The most distinctive feature of this site was a phenylalanine in a loop of the target, followed directly by a glutamate, so that a greasy aromatic ring sat beside negative charge. The target was a diguanylate cyclase from Thermodesulfobacteriota, a member of the enzyme family that makes the bacterial signal cyclic di-GMP. The binder was a minibinder of 63 residues. Everything below was computed: the structures were models, and each effect on binding came from a calculated judgment of the interface, with no experiment behind it.

Target sequence: MPRPIVRETSEKHSPGLLNRYSLEEMLNRTIARANRGVVSSLLYMDLDNFKEVNDTVGHGVGDDVLITFAGQMKAAMRMEDIVFRLGGDEFAVLLDGMDCEEALNAAERMRAAIEGFRFELAGRVFTLSLSIGLIEIDGALTMGELLSESDAAMYRAKGQGKNRVAIAFEKGKPEP

Starting binder sequence: MEELVKRAKEVLESLKNLPDAEIEREAYMWLYKEFKKGNVTKEEAIELGEKLPKLIEEFIKNR

Computed backbone of the complex, before any changes:
């Protein structure tokens, strides 16, 4: 049984955030546009050390942190850019019409907007950061491959010390 | 891999007049473009990409 009918109320607790099913739908359209020559990029993102926050303060407060994080990310984005929440502390951004170089600049702005974001909870100070995997969408890869390879790049960013962007190295269409 | 590290150091030298954050960005874009051109394999790009942070740190420290 698919879970596409997540209550709208859960989306409203994360204003401007869409779910995984919406990402998949939009990604299929983006791949089709890429096959017609419109290159885009996908960011797969993980909020560093967020499990520690939830373990310390409980999920209710952790969700408040996620709402604040979403606001900070959106402030660093174009109005038309959409943030998707994939689950827990995993997010994606679909950067329509941006090639890898443009997307790297955008990813760095988002990372910088979150870097050093400090909050105090239960007498403890927490600092958030963002690990990002970036992949260019040029029509050569399937949705599954795009999600898998961007996730792998994000995982490499975490292994490299977190708080950074890693580029997925997948051959798409040949360079012009 | 030793040849690729040597090339990366040459690229960093060419970037020496940029701000530190821009050096890092340009080094990663150089690597990505080399991969897309077919000049490095996927495995080489990942491995060099993992080495780049230390190479950049050492370059900036010794500049």
């Amino acid at each position: 049984m698919p879970r596409p009918i997540v209550r709208e109320t859960s989306e409203k607790h994360s204003p401007g955030l869409l779910n995984r099913y919406s990402l998949e739908e939009m990604l299929n359209r983006t791949i089709a546009r890429a096959n017609r020559g419109v290159v885009s990029s996908l960011l797969y993102m993980d909020l560093d050390n967020f499990k520690e926050v939830n373990d310390t303060v409980g999920h209710g407060v952790g969700d408040d942190v996620l709402i604040t994080f979403a606001g900070q990310m959106k402030a660093a984005m174009r109005m038309e850019d959409i943030v998707f929440r994939l689950g827990g502390d995993e997010f994606a951004v679909l950067l329509d019409g941006m090639d890898c170089e443009e997307a790297l600049n955008a990813a760095e702005r988002m990372r910088a907007a979150i870097e050093g974001f400090r909050f105090e909870l239960a007498g403890r100070v927490f600092t958030l950061s963002l690990s990002i995997g970036l992949i260019e969408i040029d029509g050569a890869l399937t949705m599954g491959e795009l999600l898998s390879e961007s996730d792998a790049a994000m995982y490499r960013a975490k292994g490299q010390g977190k708080n950074r962007v890693a580029i997925a190295f997948e051959k798409g269409k040949p360079e012009p | 891999m030793e040849e690729l590290v040597k090339r990366a150091k040459e690229v960093l030298e060419s970037l020496k007049n940029l701000p530190d954050a821009e050096i890092e960005r340009e080094a990663y874009m150089w690597l990505y473009k080399e991969f897309k051109k077919g000049n490095v394999t996927k495995e080489e790009a990942i491995e060099l990409g993992e080495k780049l942070p230390k190479l950049i740190e050492e370059f900036i420290k010794n500049r």

The phenylalanine was the target's Phe169, and the glutamate was Glu170. In the starting model, two binder helices covered them. From helix 2, the binder's Leu31, Tyr32 and Phe35 packed against Phe169, and Ala45 joined them from helix 3. Around this greasy center lay charge. The target offered acids at Glu101, Glu136, Asp138, Glu149 and Glu170, which faced binder lysines, and bases at Arg156 and Arg164, the second of them paired with the binder's Glu24.

Each variant below made one edit to the parent sequence, meaning the best design up to that point. An edit was carried forward only if its variant was predicted to bind better than that parent.

The edit Lys36Arg fell near the end of helix 2, where the lysine formed a salt bridge with the target's Asp138 and packed on Glu175. Computed binding hardly moved, and the parent sequence kept its lysine. The arginine was modelled in salt bridges with Glu136, Asp138 and Glu175, and its side chain hydrogen-bonded to the backbone of Lys173. However, the binder's Glu24 lost its salt bridge with Arg164, which may have offset the gain.

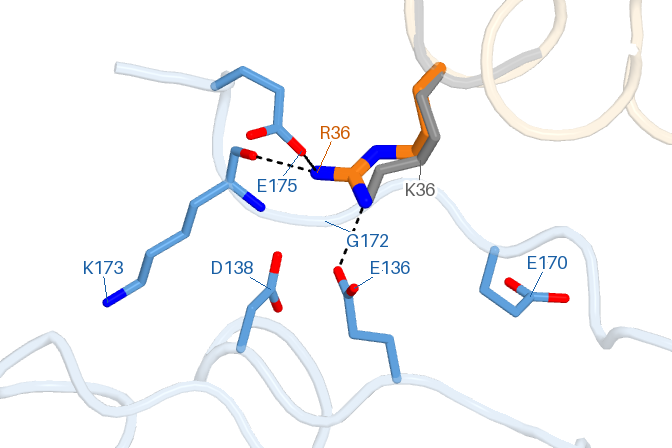
Close-up of Lys36Arg, with the old side chain in gray, the new one in orange and target residues, including Glu136, Asp138 and Glu175, in blue. Here and below, any dashes link polar atoms that lie close in one sampled model; only those that persist from model to model count as bonds in the text.

Met29Asn exchanged a long, greasy side chain in helix 2 for a short, polar one. The methionine had packed on the target's Cys100, Glu101 and Leu104. This variant underperformed the parent sequence in silico. The asparagine kept only the contact with Glu101, while the binder's Tyr32 picked up packing on Glu136. A small polar group was probably a poor substitute for methionine beside Cys100 and Leu104.

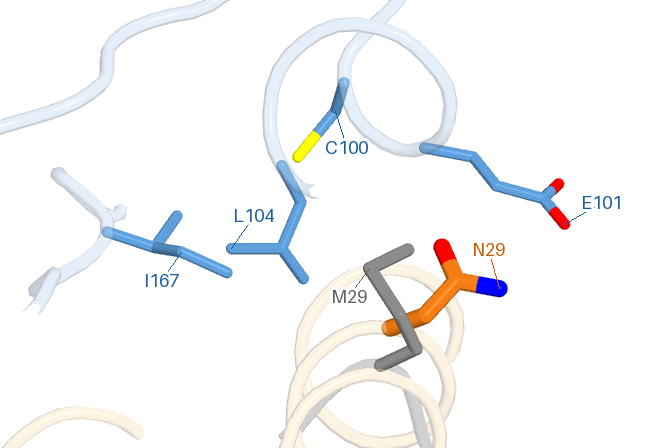
Close-up of Met29Asn, with the target's Cys100, Glu101, Leu104 and Ile167.

Lys36Pro returned to the lysine that paired with Asp138 and packed on Glu175, this time removing its charge and placing a proline in the helix. The variant was much less likely to bind, by the model. No trustworthy placement on the target emerged, so there were no new contacts to read. Proline tends to disrupt helices, and the positive charge was gone as well; either could have contributed.

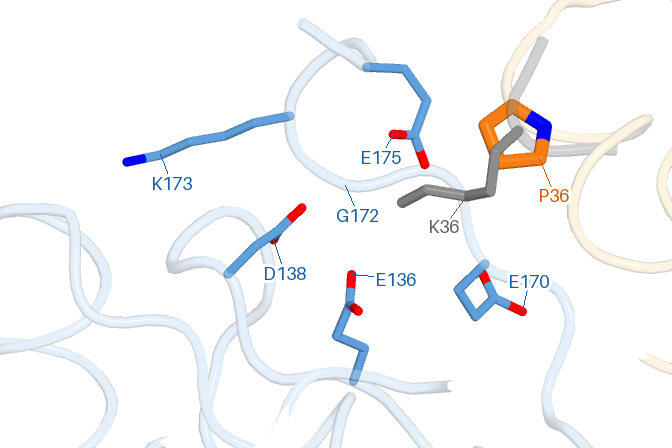
Close-up of Lys36Pro, the variant laid onto the earlier design's pose, with the target's Glu136, Asp138 and Glu175.

Arg25Gln took the charge off a helix 2 residue that packed on the target's Leu104 and hydrogen-bonded to Asn105. Predicted binding stayed about level with the parent sequence, and the arginine was retained. The glutamine reproduced both contacts, which suggests that the full positive charge mattered little here.

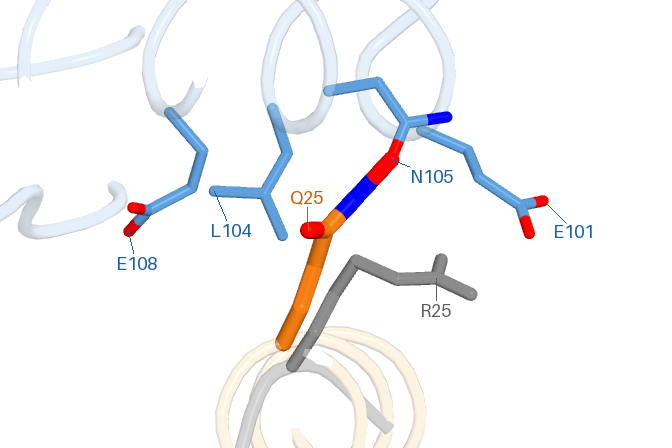
Close-up of Arg25Gln, with the target's Leu104, Asn105 and Glu108.

Lys42Pro moved to helix 3, where the lysine formed salt bridges with the target's Glu149 and Glu170 and also packed on Glu170. The edit was predicted to diminish binding. The proline packed on Lys171 instead, the binder's Phe35 let go of that same lysine, and the binder's Glu50 came to pack on Arg156. Losing a positive charge between two acids probably hurt, although proline's effect on the helix could not be separated from it.

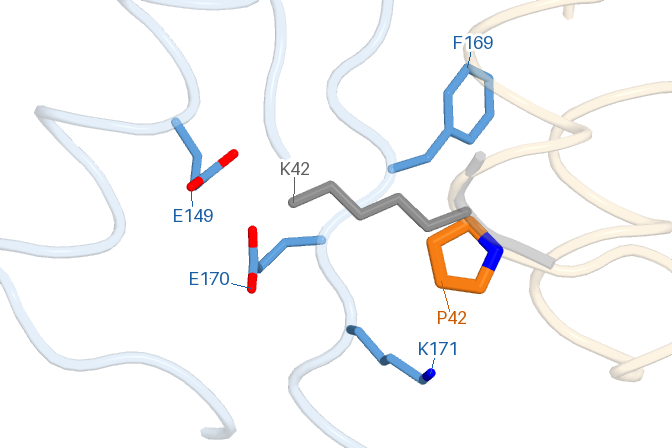
Close-up of Lys42Pro, with the target's Glu149, Phe169, Glu170 and Lys171.

Glu50Lys reversed the charge of a helix 3 residue that only grazed the target's Arg156 and Gln160. Computed binding was essentially unchanged, so the glutamate remained. The lysine packed on Gln160, and that single modest contact seems to have been worth little.

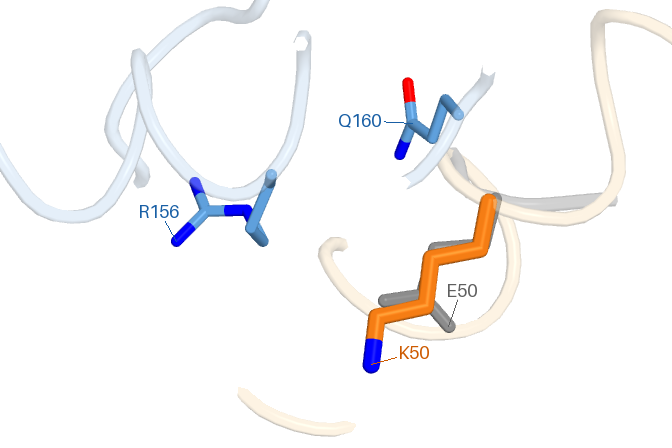
Close-up of Glu50Lys, with the target's Arg156 and Gln160.

Tyr32Val cut away an aromatic ring in the middle of helix 2. That tyrosine had packed on the target's Cys100, Ile167 and Phe169 and hydrogen-bonded to Glu136. The variant was a far poorer predicted binder. The model could not place it with confidence, which left no valine contacts to describe. Valine is much smaller and has no hydroxyl group, so it probably could not fill the same space or replace the hydrogen bond.

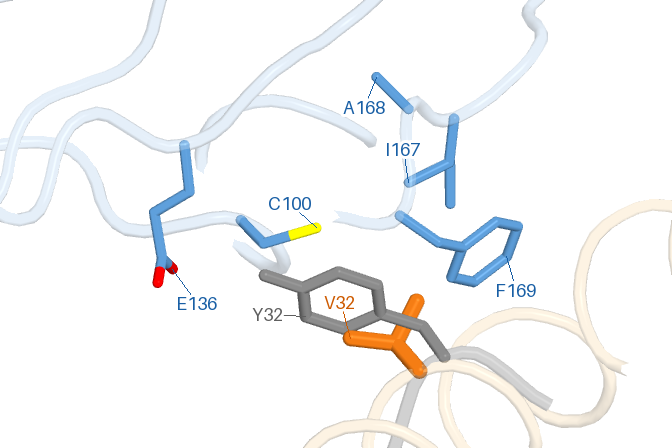
Close-up of Tyr32Val, with the target's Cys100, Glu136, Ile167 and Phe169.

Lys36His put a shorter side chain, usually neutral near physiological pH, where the lysine had paired with Asp138 and packed on Glu175. Computed binding went down. The histidine had only slight contact with Glu170 and Lys171, and the salt bridge with Asp138 was gone. The likely reason is the loss of a dependable positive charge among acids.

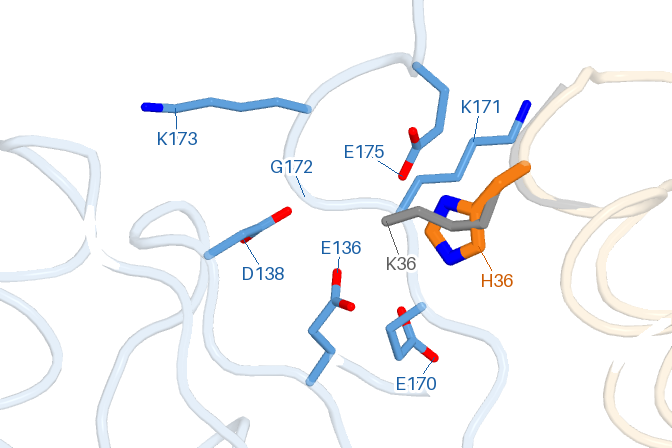
Close-up of Lys36His, with the target's Asp138, Glu170, Lys171 and Glu175.

Leu31Met was a mild swap, one greasy side chain for another, at a helix 2 position that packed on the target's Phe169. Even so, the variant was less likely to bind, by the model. The methionine still packed on Phe169, but its neighbors rearranged. The binder's Tyr32 gained a hydrogen bond to Glu170, Lys36 a salt bridge with Glu170, and Ile46 packing on Phe169. In exchange, Phe35 lost Lys171, and Lys42 lost both its packing on Glu170 and its salt bridge there. These contacts do not clearly explain the drop.

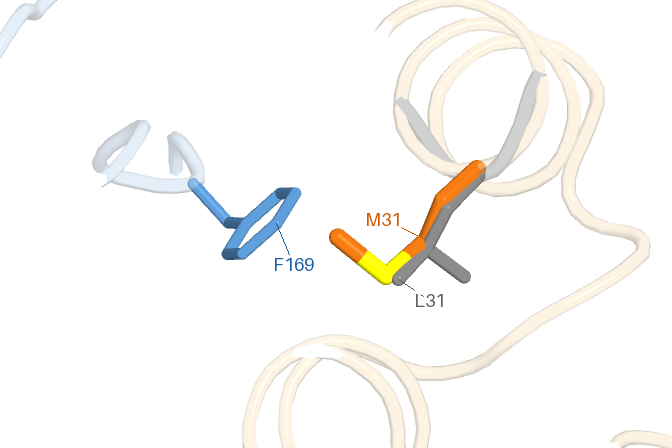
Close-up of Leu31Met, with the target's Phe169.

Ala45Tyr placed a large aromatic ring on helix 3, where a small alanine had packed on the target's Phe169. Binding was predicted to fall sharply. The model offered no reliable arrangement of the two chains, so any new contacts are unknown. The plain inference is one of size: the space beside Phe169 probably could not take so large a side chain.

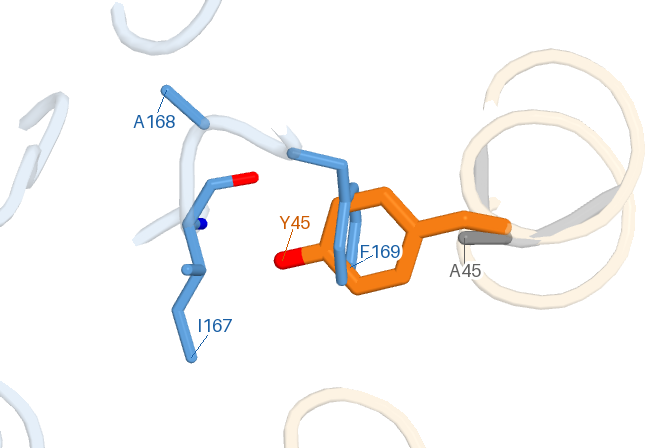
Close-up of Ala45Tyr, the variant laid onto the earlier design's pose, with the target's Ile167, Ala168 and Phe169.

Lys33Leu replaced a helix 2 lysine that formed a salt bridge with the target's Glu101. The variant underperformed in silico. The leucine made no lasting contact with the target, and the binder's Glu24 also lost its salt bridge with Arg164. An uncharged, greasy side chain had no way to pair with Glu101.

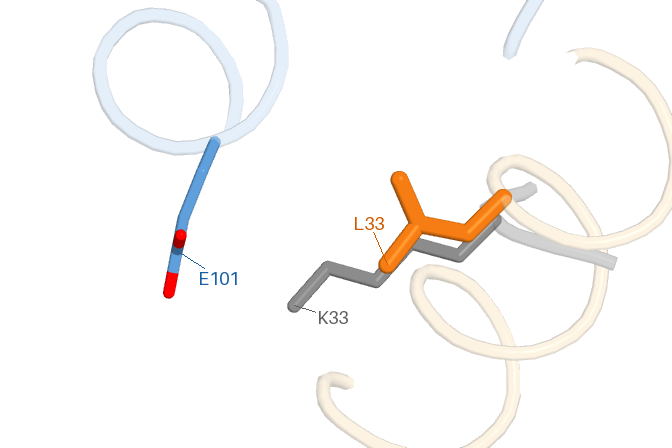
Close-up of Lys33Leu, with the target's Glu101.

Lys33Phe tested a bulkier, aromatic side chain against the same salt bridge with Glu101. It too was a poorer predicted binder than the parent sequence. The phenylalanine found no stable partner on the target, and the pairing of the binder's Glu24 with Arg164 disappeared again. Added size did not appear to make up for the missing charge.

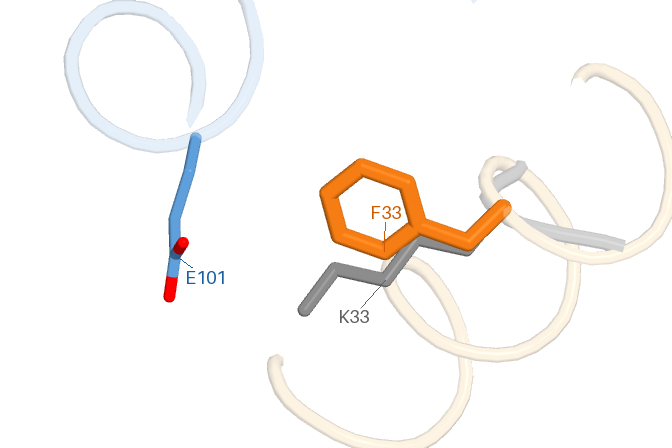
Close-up of Lys33Phe, with the target's Glu101.

Lys33Ile set a branched, greasy side chain in that position, again in place of the lysine paired with Glu101. The edit was expected to weaken binding. Isoleucine had no steady contact with the target, but this time no loss was seen at the binder's Glu24. That points to the missing partner for Glu101 as the simplest explanation.

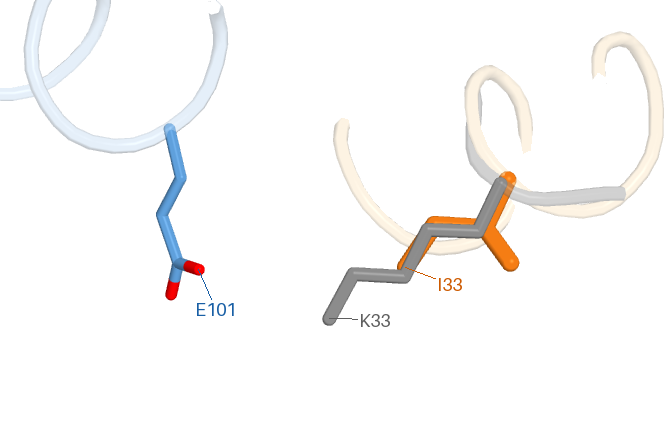
Close-up of Lys33Ile, with the target's Glu101.

Ala45Ile returned to the small helix 3 residue packed on the target's Phe169, adding a greasy side chain of middling size. The computed effect was a large loss of binding. Once more the variant had no pose that could be trusted, and its contacts cannot be described. Since isoleucine is greasy, poor chemistry with Phe169 seems an unlikely cause; its extra bulk is the likelier one.

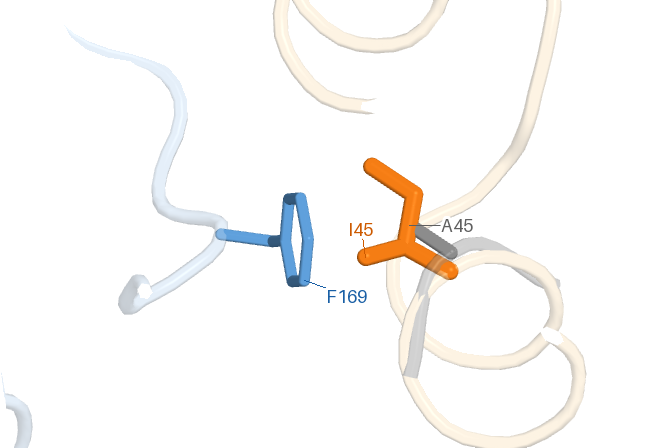
Close-up of Ala45Ile, the variant laid onto the earlier design's pose, with the target's Phe169.

Glu50Tyr exchanged the helix 3 glutamate, which had only brushed the target's Arg156 and Gln160, for a large aromatic side chain. The variant outperformed the parent sequence in silico by a wide margin, and Tyr50 was carried forward. The tyrosine packed on Arg156, Gly159 and Gln160. Nearby, the binder's Ile46 gained packing on Phe169, and the backbone of Gly49 hydrogen-bonded to Gln160. There were costs: Lys36 lost its salt bridge with Asp138, and Lys42 its packing on Glu170. Lysine at position 50 had also removed the negative charge, without benefit, so the broad aromatic surface probably mattered most.

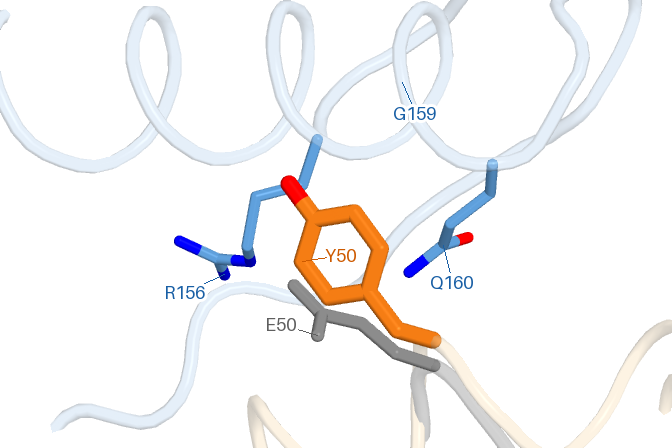
Close-up of Glu50Tyr, with the target's Arg156, Gly159 and Gln160.

Met29Ile, made in the parent sequence that now held Tyr50, kept position 29 greasy but made it shorter and branched. The methionine packed on the target's Cys100, Glu101 and Leu104. Computed binding went down. The isoleucine still packed on Glu101 and Leu104 but lost Cys100, perhaps because it was too short to cover all three.

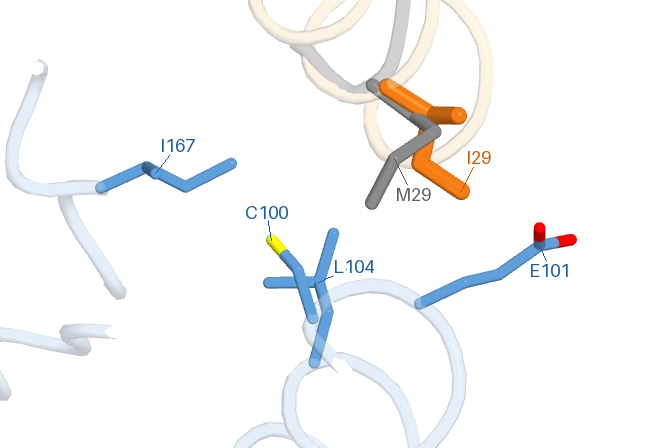
Close-up of Met29Ile, with the target's Cys100, Glu101, Leu104 and Ile167.

Lys36Glu reversed the charge near the end of helix 2. With Tyr50 in place, the lysine had only light contact with the target's Glu136, Asp138, Glu170, Lys171 and Gly172. The variant was a much poorer predicted binder. The new glutamate lay close to Glu136, like charge against like. The binder's Tyr32 lost its hydrogen bond to Glu136, and Lys33 its salt bridge with Glu101. Repulsion from the acids around this position is the likely reason.

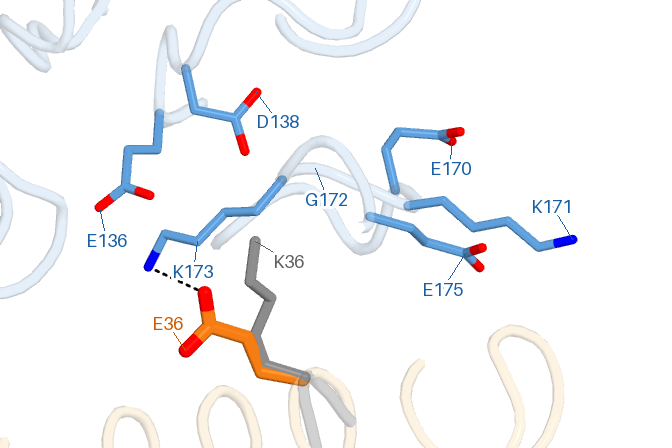
Close-up of Lys36Glu, with the target's Glu136, Asp138, Glu170 and Lys171.

Tyr28Arg changed a helix 2 tyrosine that barely met the target's Gln160 and Ile167 into a long, charged residue. The edit was predicted to boost binding, and Arg28 joined Tyr50 in the parent sequence. The arginine side chain hydrogen-bonded to Gln160 and to the backbone of Val165, though it also lay near the like charge of Arg164. The binder's Pro53 gained packing on Gln160, Glu26 no longer sat close to the like-charged Glu101, and the hydrogen bond from Gly49's backbone to Gln160 was lost. The new polar contacts probably outweighed the unfavorable charge.

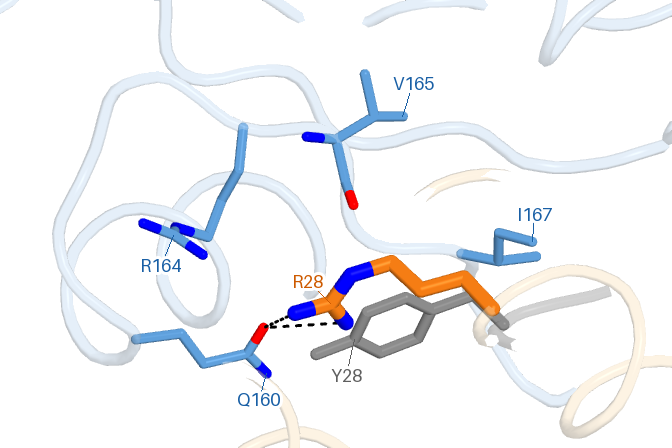
Close-up of Tyr28Arg, with the target's Gln160, Arg164, Val165 and Ile167.

Glu24Trp replaced the helix 2 glutamate that formed a salt bridge with the target's Arg164, bringing in a large aromatic side chain. Binding was predicted to drop steeply, so the glutamate stayed. The tryptophan made no steady contact with the target. The binder's Arg28 switched from its hydrogen bond with Gln160 to a salt bridge with Glu108, while Arg25 lost its packing on Leu104 and Glu108. Glu26 again came near Glu101, and Gly49's backbone regained its hydrogen bond to Gln160. Without Glu24, nothing balanced the charge of Arg164, which now probably counted for more with Arg28 close by.

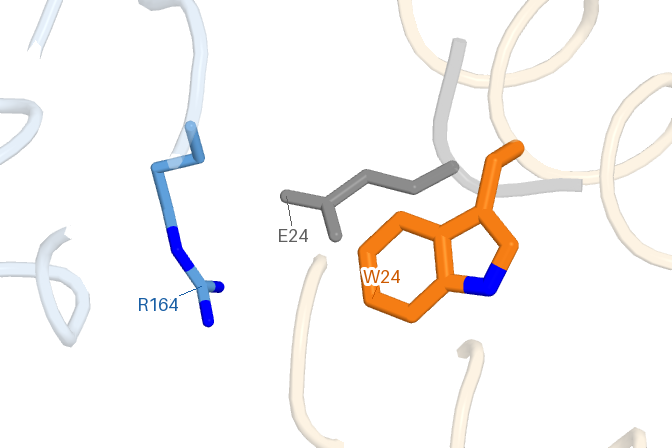
Close-up of Glu24Trp, with the target's Arg164.

The overall best design was therefore the starting sequence with two edits, Glu50Tyr and Tyr28Arg. Its predicted binding was far better than that of the start, and the model was confident of its interface.

Best binder sequence: MEELVKRAKEVLESLKNLPDAEIEREARMWLYKEFKKGNVTKEEAIELGYKLPKLIEEFIKNR

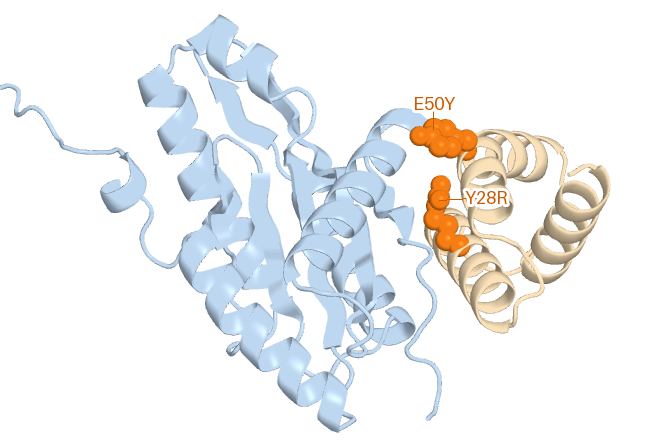
The whole final complex, with the target in pale blue, the binder in pale orange and the side chains that differ from the start shown as orange spheres.

What this target wanted from a binder, as far as the predictions go, was a greasy center ringed by well-placed charge. Around the target's Phe169, they favored Leu31, Tyr32 and Ala45 as they were. Position 32 called for the large aromatic side chain rather than a small greasy one, position 45 for a small residue, and position 31 for leucine over even the similar methionine. Phe35 and Ile46 also packed there but were never varied. Beside Cys100 and Leu104, position 29 favored a long, flexible, greasy side chain.

The charged positions followed the target's own charges. Position 33 favored lysine opposite Glu101, and three greasy replacements all fell short. Position 36 favored a positive charge, with lysine and arginine about equal, histidine weaker and glutamate much worse. Lys42, between Glu149 and Glu170, appeared useful too, but its only replacement was proline, which leaves the cause open. Glu24 suited Arg164, on the evidence of one costly substitution. Position 25 was more forgiving, since glutamine matched arginine there in the starting background.

The gains came at the edge of the site formed by Arg156, Gly159 and Gln160. There the predictions favored a broad aromatic residue at position 50, where lysine had added nothing, and an arginine at position 28 able to hydrogen-bond with Gln160 and the backbone of Val165. The edits they advised against were bulk at position 45, negative charge at position 36, greasy side chains opposite Glu101, and proline at positions 36 and 42.